Binder edits against an actinomycete ADP-ribose pyrophosphatase

The target was ADP-ribose pyrophosphatase from Actinomycetes.

Target sequence: MDGSDDRTYEVTDSERAYDGVVASVRMDTVVMPGGETATREVVEHMGGVGIVAVNAAGEVCLIRQYRHPMGERLWEVPAGLRDVAGEAPQETASRELEEEASLRAGRLDRLVTLATSPGFSTEVVHVFLATDLSDTPKQTREHEESEIEIDWVALSTAVERVLSGQIVNAIAVAGVLAASHRLGMS

Starting minibinder sequence: MRRRRLLSEEEFEAFYKWFFTKNYGDPSPEYYKRALRYIKRYYKERGGKVDVDEAIEAAIRYYRLVRRYF

Predicted complex (target, then binder):
Amino acid sequence: MDGSDDRTYEVTDSERAYDGVVASVRMDTVVMPGGETATREVVEHMGGVGIVAVNAAGEVCLIRQYRHPMGERLWEVPAGLRDVAGEAPQETASRELEEEASLRAGRLDRLVTLATSPGFSTEVVHVFLATDLSDTPKQTREHEESEIEIDWVALSTAVERVLSGQIVNAIAVAGVLAASHRLGMS
Amino acid sequence: MRRRRLLSEEEFEAFYKWFFTKNYGDPSPEYYKRALRYIKRYYKERGGKVDVDEAIEAAIRYYRLVRRYF
Repeated sequence: MDGSDDRTYEVTDSERAYDGVVASVRMDTVVMPGGETATREVVEHMGGVGIVAVNAAGEVCLIRQYRHPMGERLWEVPAGLRDVAGEAPQETASRELEEEASLRAGRLDRLVTLATSPGFSTEVVHVFLATDLSDTPKQTREHEESEIEIDWVALSTAVERVLSGQIVNAIAVAGVLAASHRLGMS
Repeated sequence: MRRRRLLSEEEFEAFYKWFFTKNYGDPSPEYYKRALRYIKRYYKERGGKVDVDEAIEAAIRYYRLVRRYF
């Protein structure tokens, strides 16, 4: 087999359409395979981690918080941004688990990597399985965080909630299903 | 009555990087670029009247804000 050519399409121009404090949008002029150009809108995102934390009883940590773009509260897994230079995704996951769920993991294993919306976003999320859990001191919460709800459910129950549409957050969907597969919940 | 020294915009930006690094580690370039936009808006909205206490508050507020988007 000839080596695959995974070349990136040529970008001949790139313009910032929006520069926010969280989200940024650029407009790329991209050379298509036939030689003509097309404009592509790209939402720039620094990416993140998600953590499926499973305790000794086989229960997964779910968190529920208000997500304004959806206009509702969603059941999710602990998650956070890759905001520290040189920090490996595993280190980010440990830090975010403590910040979001007040937990520390004795063991973190890679599960899956997600390109969450590759049609328009650069977002990549690394999902980990966290086990050998212990509690850490809780942190002060404000705004949406003041209403964060934590619930522990059997991993099999979480899978049922994913499959029935009660859990729709993509990181939680992928993470719960991957963890179920990894831990042999067949 | 004593007042804390006001920071210049450059001093505020340097303070933010120091504060983030002290508490979390060096910020990623992408995160820092966005943080700078927030800091510049905050500075402008305050008419340049930012002392250390306000700089601390702004840094904590931005860190918390960005986390809500994930």

Every structure and every effect on binding described here was computed, and none was measured.

Mutant 1. Binder glutamate 30 to valine and phenylalanine 70 to tyrosine together scored below the parent, the starting design. In the parent, Glu30 on the second helix lay against target Met46, while the C-terminal Phe70 nestled among target His45, Gly48, Ala79, Gly80, Leu81, Val125 and Ile171. The mutant could not be placed reliably on the target. A hydroxyl may have been awkward in that largely nonpolar pocket, but either edit could have been responsible.

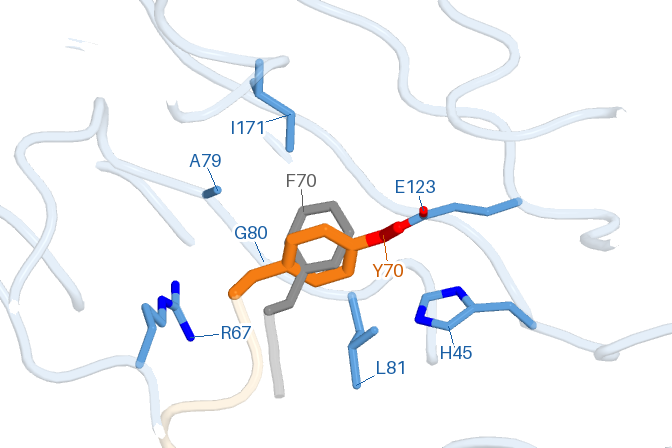
Phenylalanine 70 to tyrosine near target His45, Ala79, Leu81 and Ile171, with the old side chain in gray, the new one in orange and target residues in blue. Here and below, any dashes link polar atoms that lie close in one sampled model; only those that persist from model to model count as bonds in the text.

Mutant 2. Changing binder phenylalanine 20 to glutamate was predicted to be harmful. The ring had reached from the first helix to cover target Asp83 and Val84, and without it the model found no convincing bound arrangement. Glutamate probably cost nonpolar contact with the valine while bringing a negative charge toward the aspartate.

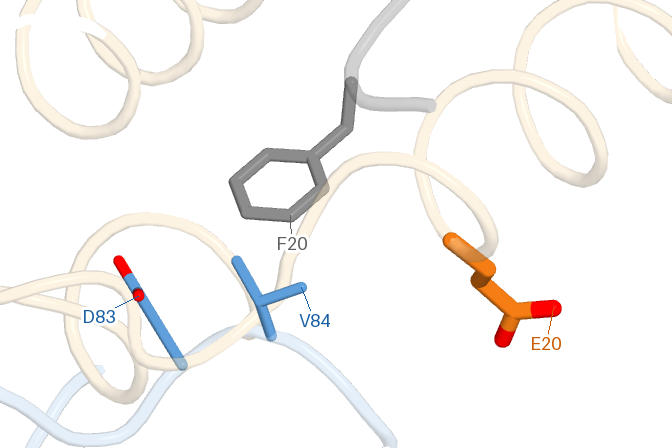
Phenylalanine 20 to glutamate beside target Asp83 and Val84, with the mutant laid onto the parent's pose.

Mutant 3. With binder arginine 34 to threonine and arginine 37 to lysine, computed binding went down. Both sites lay on the second helix. Arg34 had touched target Val21, Val22 and Met46 and hydrogen bonded to the backbone of Val22 and Glu44. Arg37 had formed a salt bridge with target Asp19 and hydrogen bonds to Ser24 and the Gly20 backbone. The mutant's placement was uncertain. Threonine has less reach than arginine and lysine has fewer donor groups, so either might have weakened this network.

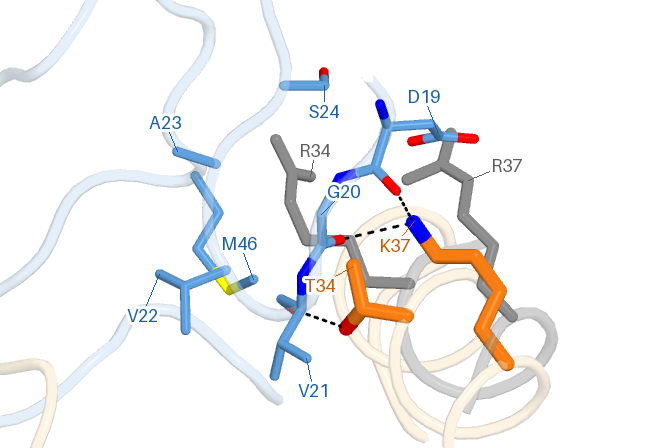
Arginine 34 to threonine and arginine 37 to lysine, with target Asp19 through Ser24 and Met46.

Mutant 4. Binder arginine 37 to glutamine, tyrosine 38 to lysine, arginine 41 to glutamine and tyrosine 62 to tryptophan were jointly computed to be unfavorable. In the parent, Tyr38, Arg41 and the third-helix Tyr62 surrounded target Val21, with Tyr62 also hydrogen bonding to its backbone and Arg37 engaging nearby Asp19. No dependable pose emerged. Disturbing so much of the valine's enclosure was a plausible cause, although the edits could not be judged separately.

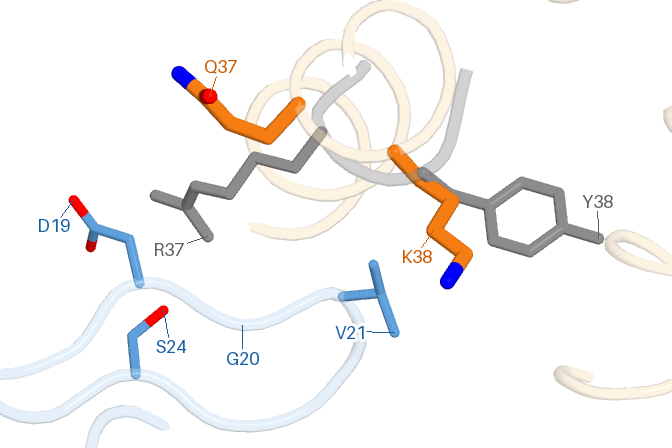
Arginine 37 to glutamine and tyrosine 38 to lysine near target Asp19, Gly20, Val21 and Ser24, with the mutant laid onto the parent's pose.

Mutant 5. A binder combining phenylalanine 20 to leucine, glutamate 30 to aspartate, tyrosine 31 to aspartate and phenylalanine 70 to leucine was predicted to bind more weakly. The edits removed rings from three places: over target Asp83 and Val84, against Met46 and Asp83, and inside the pocket holding the binder's C-terminus. Position 30 had also touched Met46. The model did not settle on a trustworthy complex. Reduced packing and repulsion between binder Asp31 and target Asp83 may both have contributed.

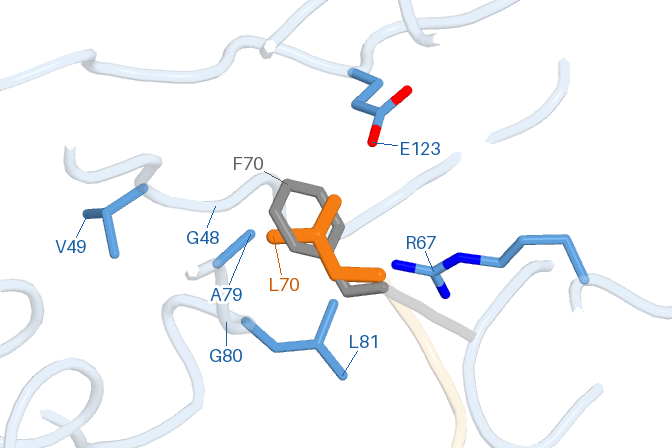
Phenylalanine 70 to leucine among target Gly48, Val49, Arg67, Ala79, Gly80 and Leu81.

Mutant 6. Binder tyrosine 63 to arginine was predicted to be helpful. From the third helix, the tyrosine had hydrogen bonded to target Arg95 and Glu99. The arginine instead formed salt bridges with target Asp83, Glu96 and Glu99. A long cationic side chain apparently suited this acidic cluster well enough to offset the nearby positive charge of Arg95. This mutant became the parent.

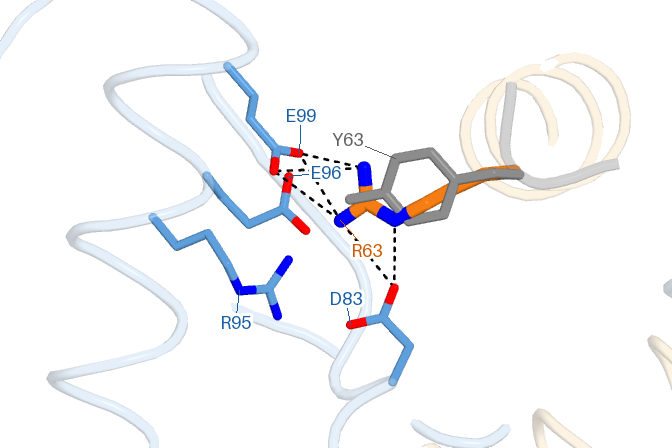
Tyrosine 63 to arginine, with target Asp83, Arg95, Glu96 and Glu99.

Mutant 7. Computed binding went up with binder arginine 37 to asparagine and valine 66 to isoleucine. Asn37 replaced the salt bridge to target Asp19 with a hydrogen bond, kept the bond to the Gly20 backbone and touched Val21. Binder Arg34 took over the Asp19 salt bridge, giving up its bonds to the backbone of target Val22 and Glu44. On the third helix, the larger Ile66 reached target Val22 as well as Leu81. The gain could have come from this extra packing, the rearranged polar network or both. Both edits were carried forward.

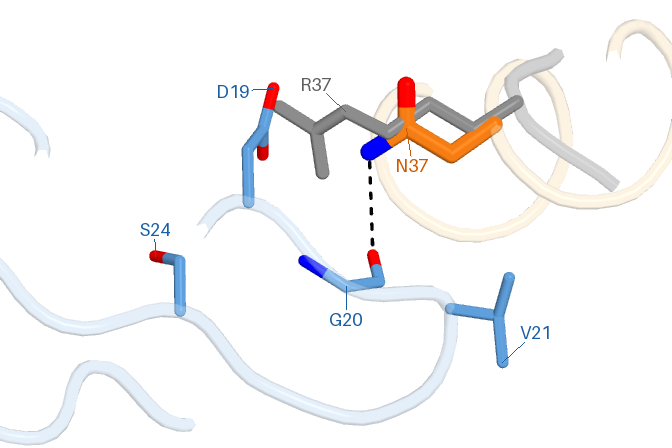
Arginine 37 to asparagine, with target Asp19, Gly20, Val21 and Ser24.

Mutant 8. Binder tyrosine 31 to arginine scored far below the parent. The arginine still lay against target Met46 and Asp83 and even added a salt bridge to the latter. Elsewhere, binder Ser28 lost a hydrogen bond to the target Arg82 backbone and binder Arg64 left target His143. These contacts did not readily explain so large a drop. Possibly the new ion pair could not repay the cost of shielding a charge from water beside the methionine.

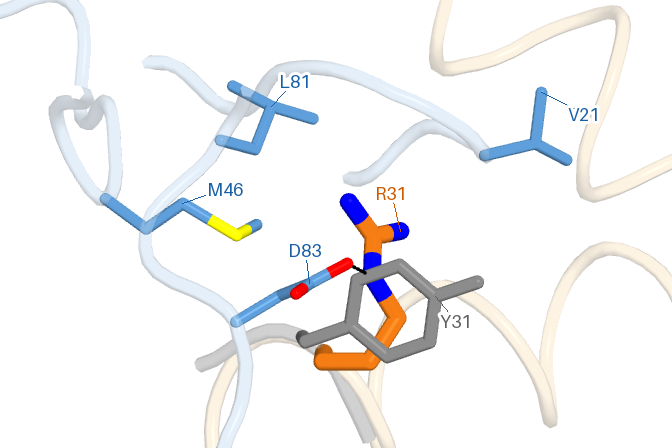
Tyrosine 31 to arginine, with target Val21, Met46, Leu81 and Asp83.

Mutant 9. Binder arginine 63 to threonine was computed to be strongly unfavorable. In this parent the arginine paired with target Asp83 and Glu99, whereas threonine made no lasting contact with the target. Short and neutral, it presumably could neither reach the acidic cluster nor complement its charge.

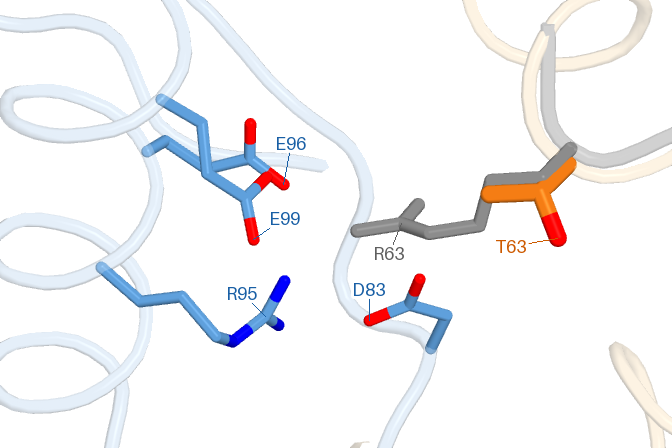
Arginine 63 to threonine, with target Asp83, Arg95, Glu96 and Glu99.

Mutant 10. With binder tyrosine 69 to methionine, the design was predicted to bind more tightly. Both side chains rested on target Val22 from the end of the third helix, so the local contact did not explain the gain. Nearby, however, binder Arg64 acquired a salt bridge with target Glu144 and binder Arg68 reached target Ile148. The flexible methionine may have let the helix end settle differently. It was retained in the new parent.

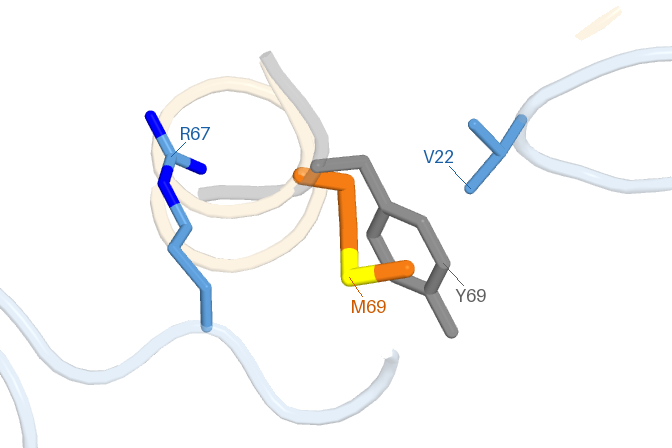
Tyrosine 69 to methionine, with target Val22 and Arg67.

Mutant 11. Binder arginine 64 to tyrosine and phenylalanine 70 to serine were together predicted to be harmful. Arg64 had lain along target His143, Glu144 and Glu145, forming a salt bridge with Glu144, and the tyrosine held none of these contacts. Ser70 kept the backbone hydrogen bond to target Arg67 and still touched Ala79, Gly80 and Leu81, but no longer reached His45, Gly48, Val125 or Ile171. The lost ion pair and the underfilled pocket were both credible causes.

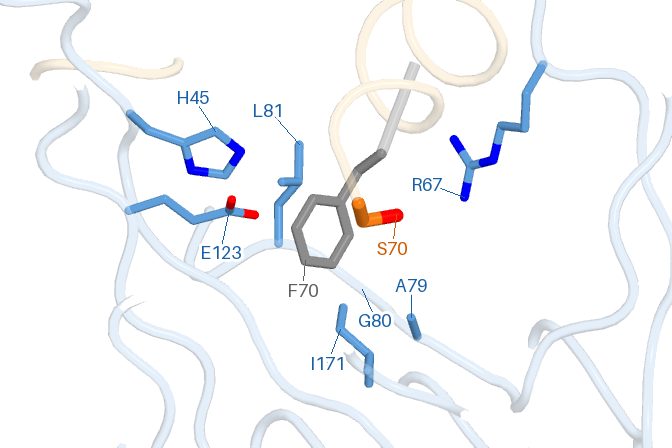
Phenylalanine 70 to serine, with target His45, Arg67, Ala79, Gly80, Leu81 and Ile171.

Mutant 12. Binder aspartate 26 to glutamate, isoleucine 66 to methionine, methionine 69 to phenylalanine and phenylalanine 70 to isoleucine together scored above the parent. Glu26, in the loop before the second helix, kept the backbone hydrogen bond with target Ala85 and added packing against it. Met66 preserved the contacts with target Val22 and Leu81. Phe69 extended from target Val22 to Ala23 and His45, and its backbone hydrogen bonded to the histidine. Ile70 gave up target His45 and Val125 but held the rest of the pocket. Positions 69 and 70 may thus have shared the surface more effectively, although no edit could be credited alone. All four passed into the next parent.

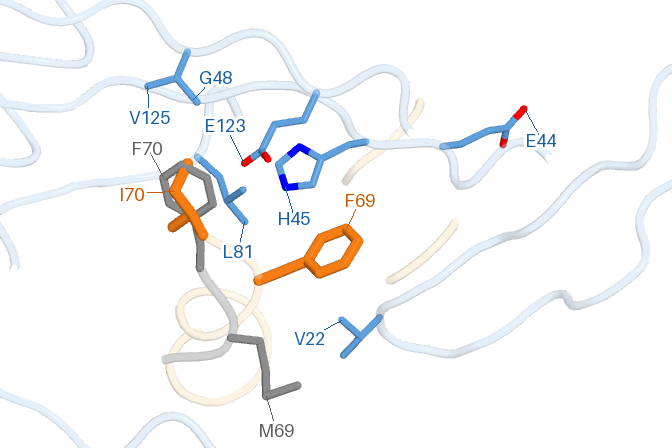
Phenylalanine 70 to isoleucine and methionine 69 to phenylalanine, with target Val22, His45, Gly48, Leu81 and Val125.

Mutant 13. Binder arginine 67 to lysine and arginine 68 to glutamine left computed binding about the same. On the third helix, Lys67 maintained the salt bridges with target Glu96, Glu99 and Glu100, suggesting that positive charge mattered more there than the guanidinium group itself. Gln68 kept the backbone hydrogen bond to target Arg67 and added a bond to target Gln65, while a little packing was lost elsewhere. The parent was kept.

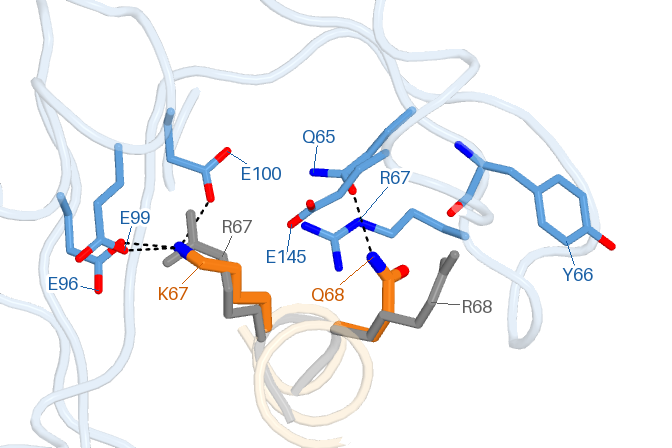
Arginine 67 to lysine and arginine 68 to glutamine, with target Gln65, Arg67, Glu96, Glu99 and Glu100.

Mutant 14. Binder tyrosine 31 to leucine was predicted to be harmless, though it brought no gain and was not adopted. Like tyrosine, leucine lay against target Met46 and Asp83. Set beside the arginine result, this suggested that the site favored uncharged bulk and did not need a ring or hydroxyl.

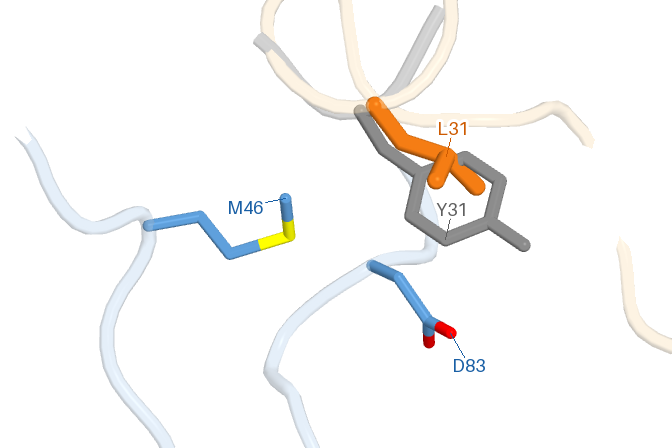
Tyrosine 31 to leucine, with target Met46 and Asp83.

Mutant 15. The design with binder arginine 2 to serine scored level with the parent, which remained in place. Neither side chain at this N-terminal position made a persistent contact with the target, which probably accounted for the indifference.

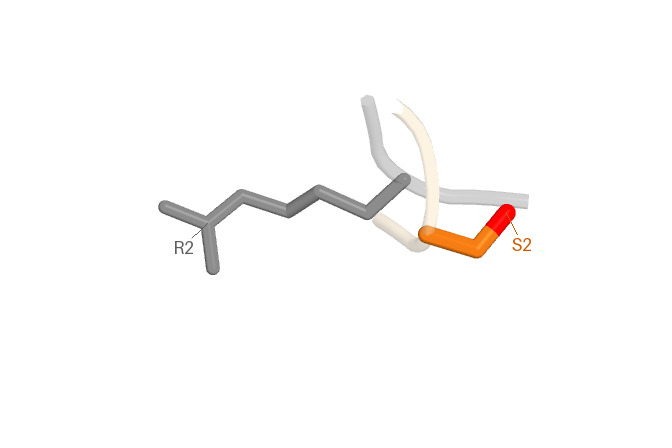
Arginine 2 to serine, with no target residue close enough to be drawn.

Mutant 16. Computed binding went down with binder lysine 33 to phenylalanine and arginine 34 to glutamate. Phe33 removed a positive charge from beside target Arg16 but only grazed Asp19. Glu34 hydrogen bonded to target Ser24, forfeiting the arginine's salt bridge with Asp19, its bond to the Gly20 backbone and its packing on Val21. Charge reversal near Asp19 seemed the likelier cause, although it was not tested alone.

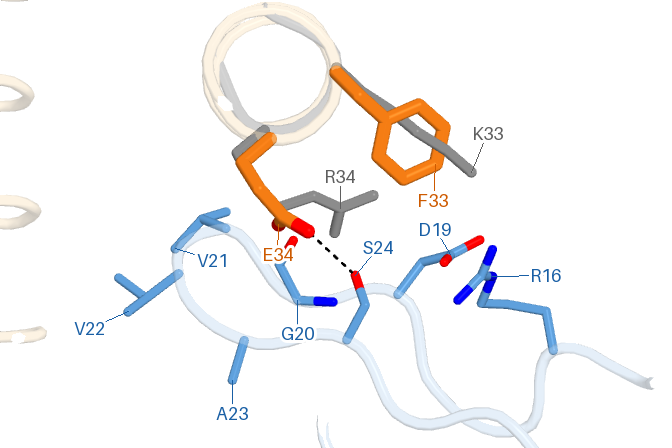
Arginine 34 to glutamate and lysine 33 to phenylalanine, with target Arg16 and Asp19 through Ser24.

Mutant 17. Binder serine 28 to alanine was computed to be neutral and was not carried forward. This loop residue touched target Asp83 and shared a backbone hydrogen bond with it, and alanine preserved both contacts. The hydroxyl therefore appeared dispensable.

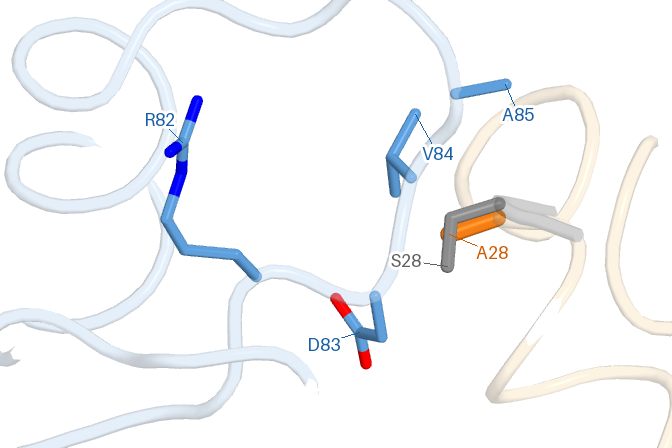
Serine 28 to alanine, with target Arg82, Asp83, Val84 and Ala85.

The best design was mutant 12, which scored far above the starting design and had a confidently predicted interface. It differed from the start at Glu26, Asn37, Arg63, Met66, Phe69 and Ile70.

Final minibinder sequence: MRRRRLLSEEEFEAFYKWFFTKNYGEPSPEYYKRALNYIKRYYKERGGKVDVDEAIEAAIRYRRLMRRFI

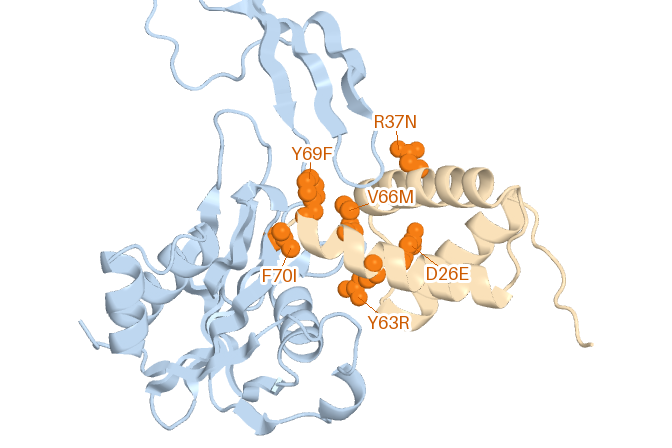
The final complex, with the target in pale blue, the binder in pale orange and the side chains that differ from the start as orange spheres.

The predictions favored a binder that set positive charges against the target's acidic cluster of Asp83, Glu96, Glu99 and Glu100. The clearest evidence was for arginine at binder position 63, while position 67 accepted arginine or lysine. They also favored uncharged bulk at binder positions 20 and 31, with phenylalanine over target Val84 and tyrosine or leucine against target Met46. Binder residues 26 and 28 paired with the backbone of target Ala85 and Asp83, with some latitude in their side chains.

Support for the remaining features came mostly from combined edits. The favored designs engaged target Asp19 and Gly20 with binder Arg34 and Asn37, and enclosed target Val21 with binder Tyr38 and Tyr62. They placed nonpolar side chains at binder positions 66 and 69 over target Val22, and another at position 70 in the pocket lined by target Ala79, Leu81 and Ile171. The predictions argued most directly against glutamate at binder position 20, arginine at 31 and threonine at 63, and more tentatively against an acidic residue at 34 or a polar one at 70.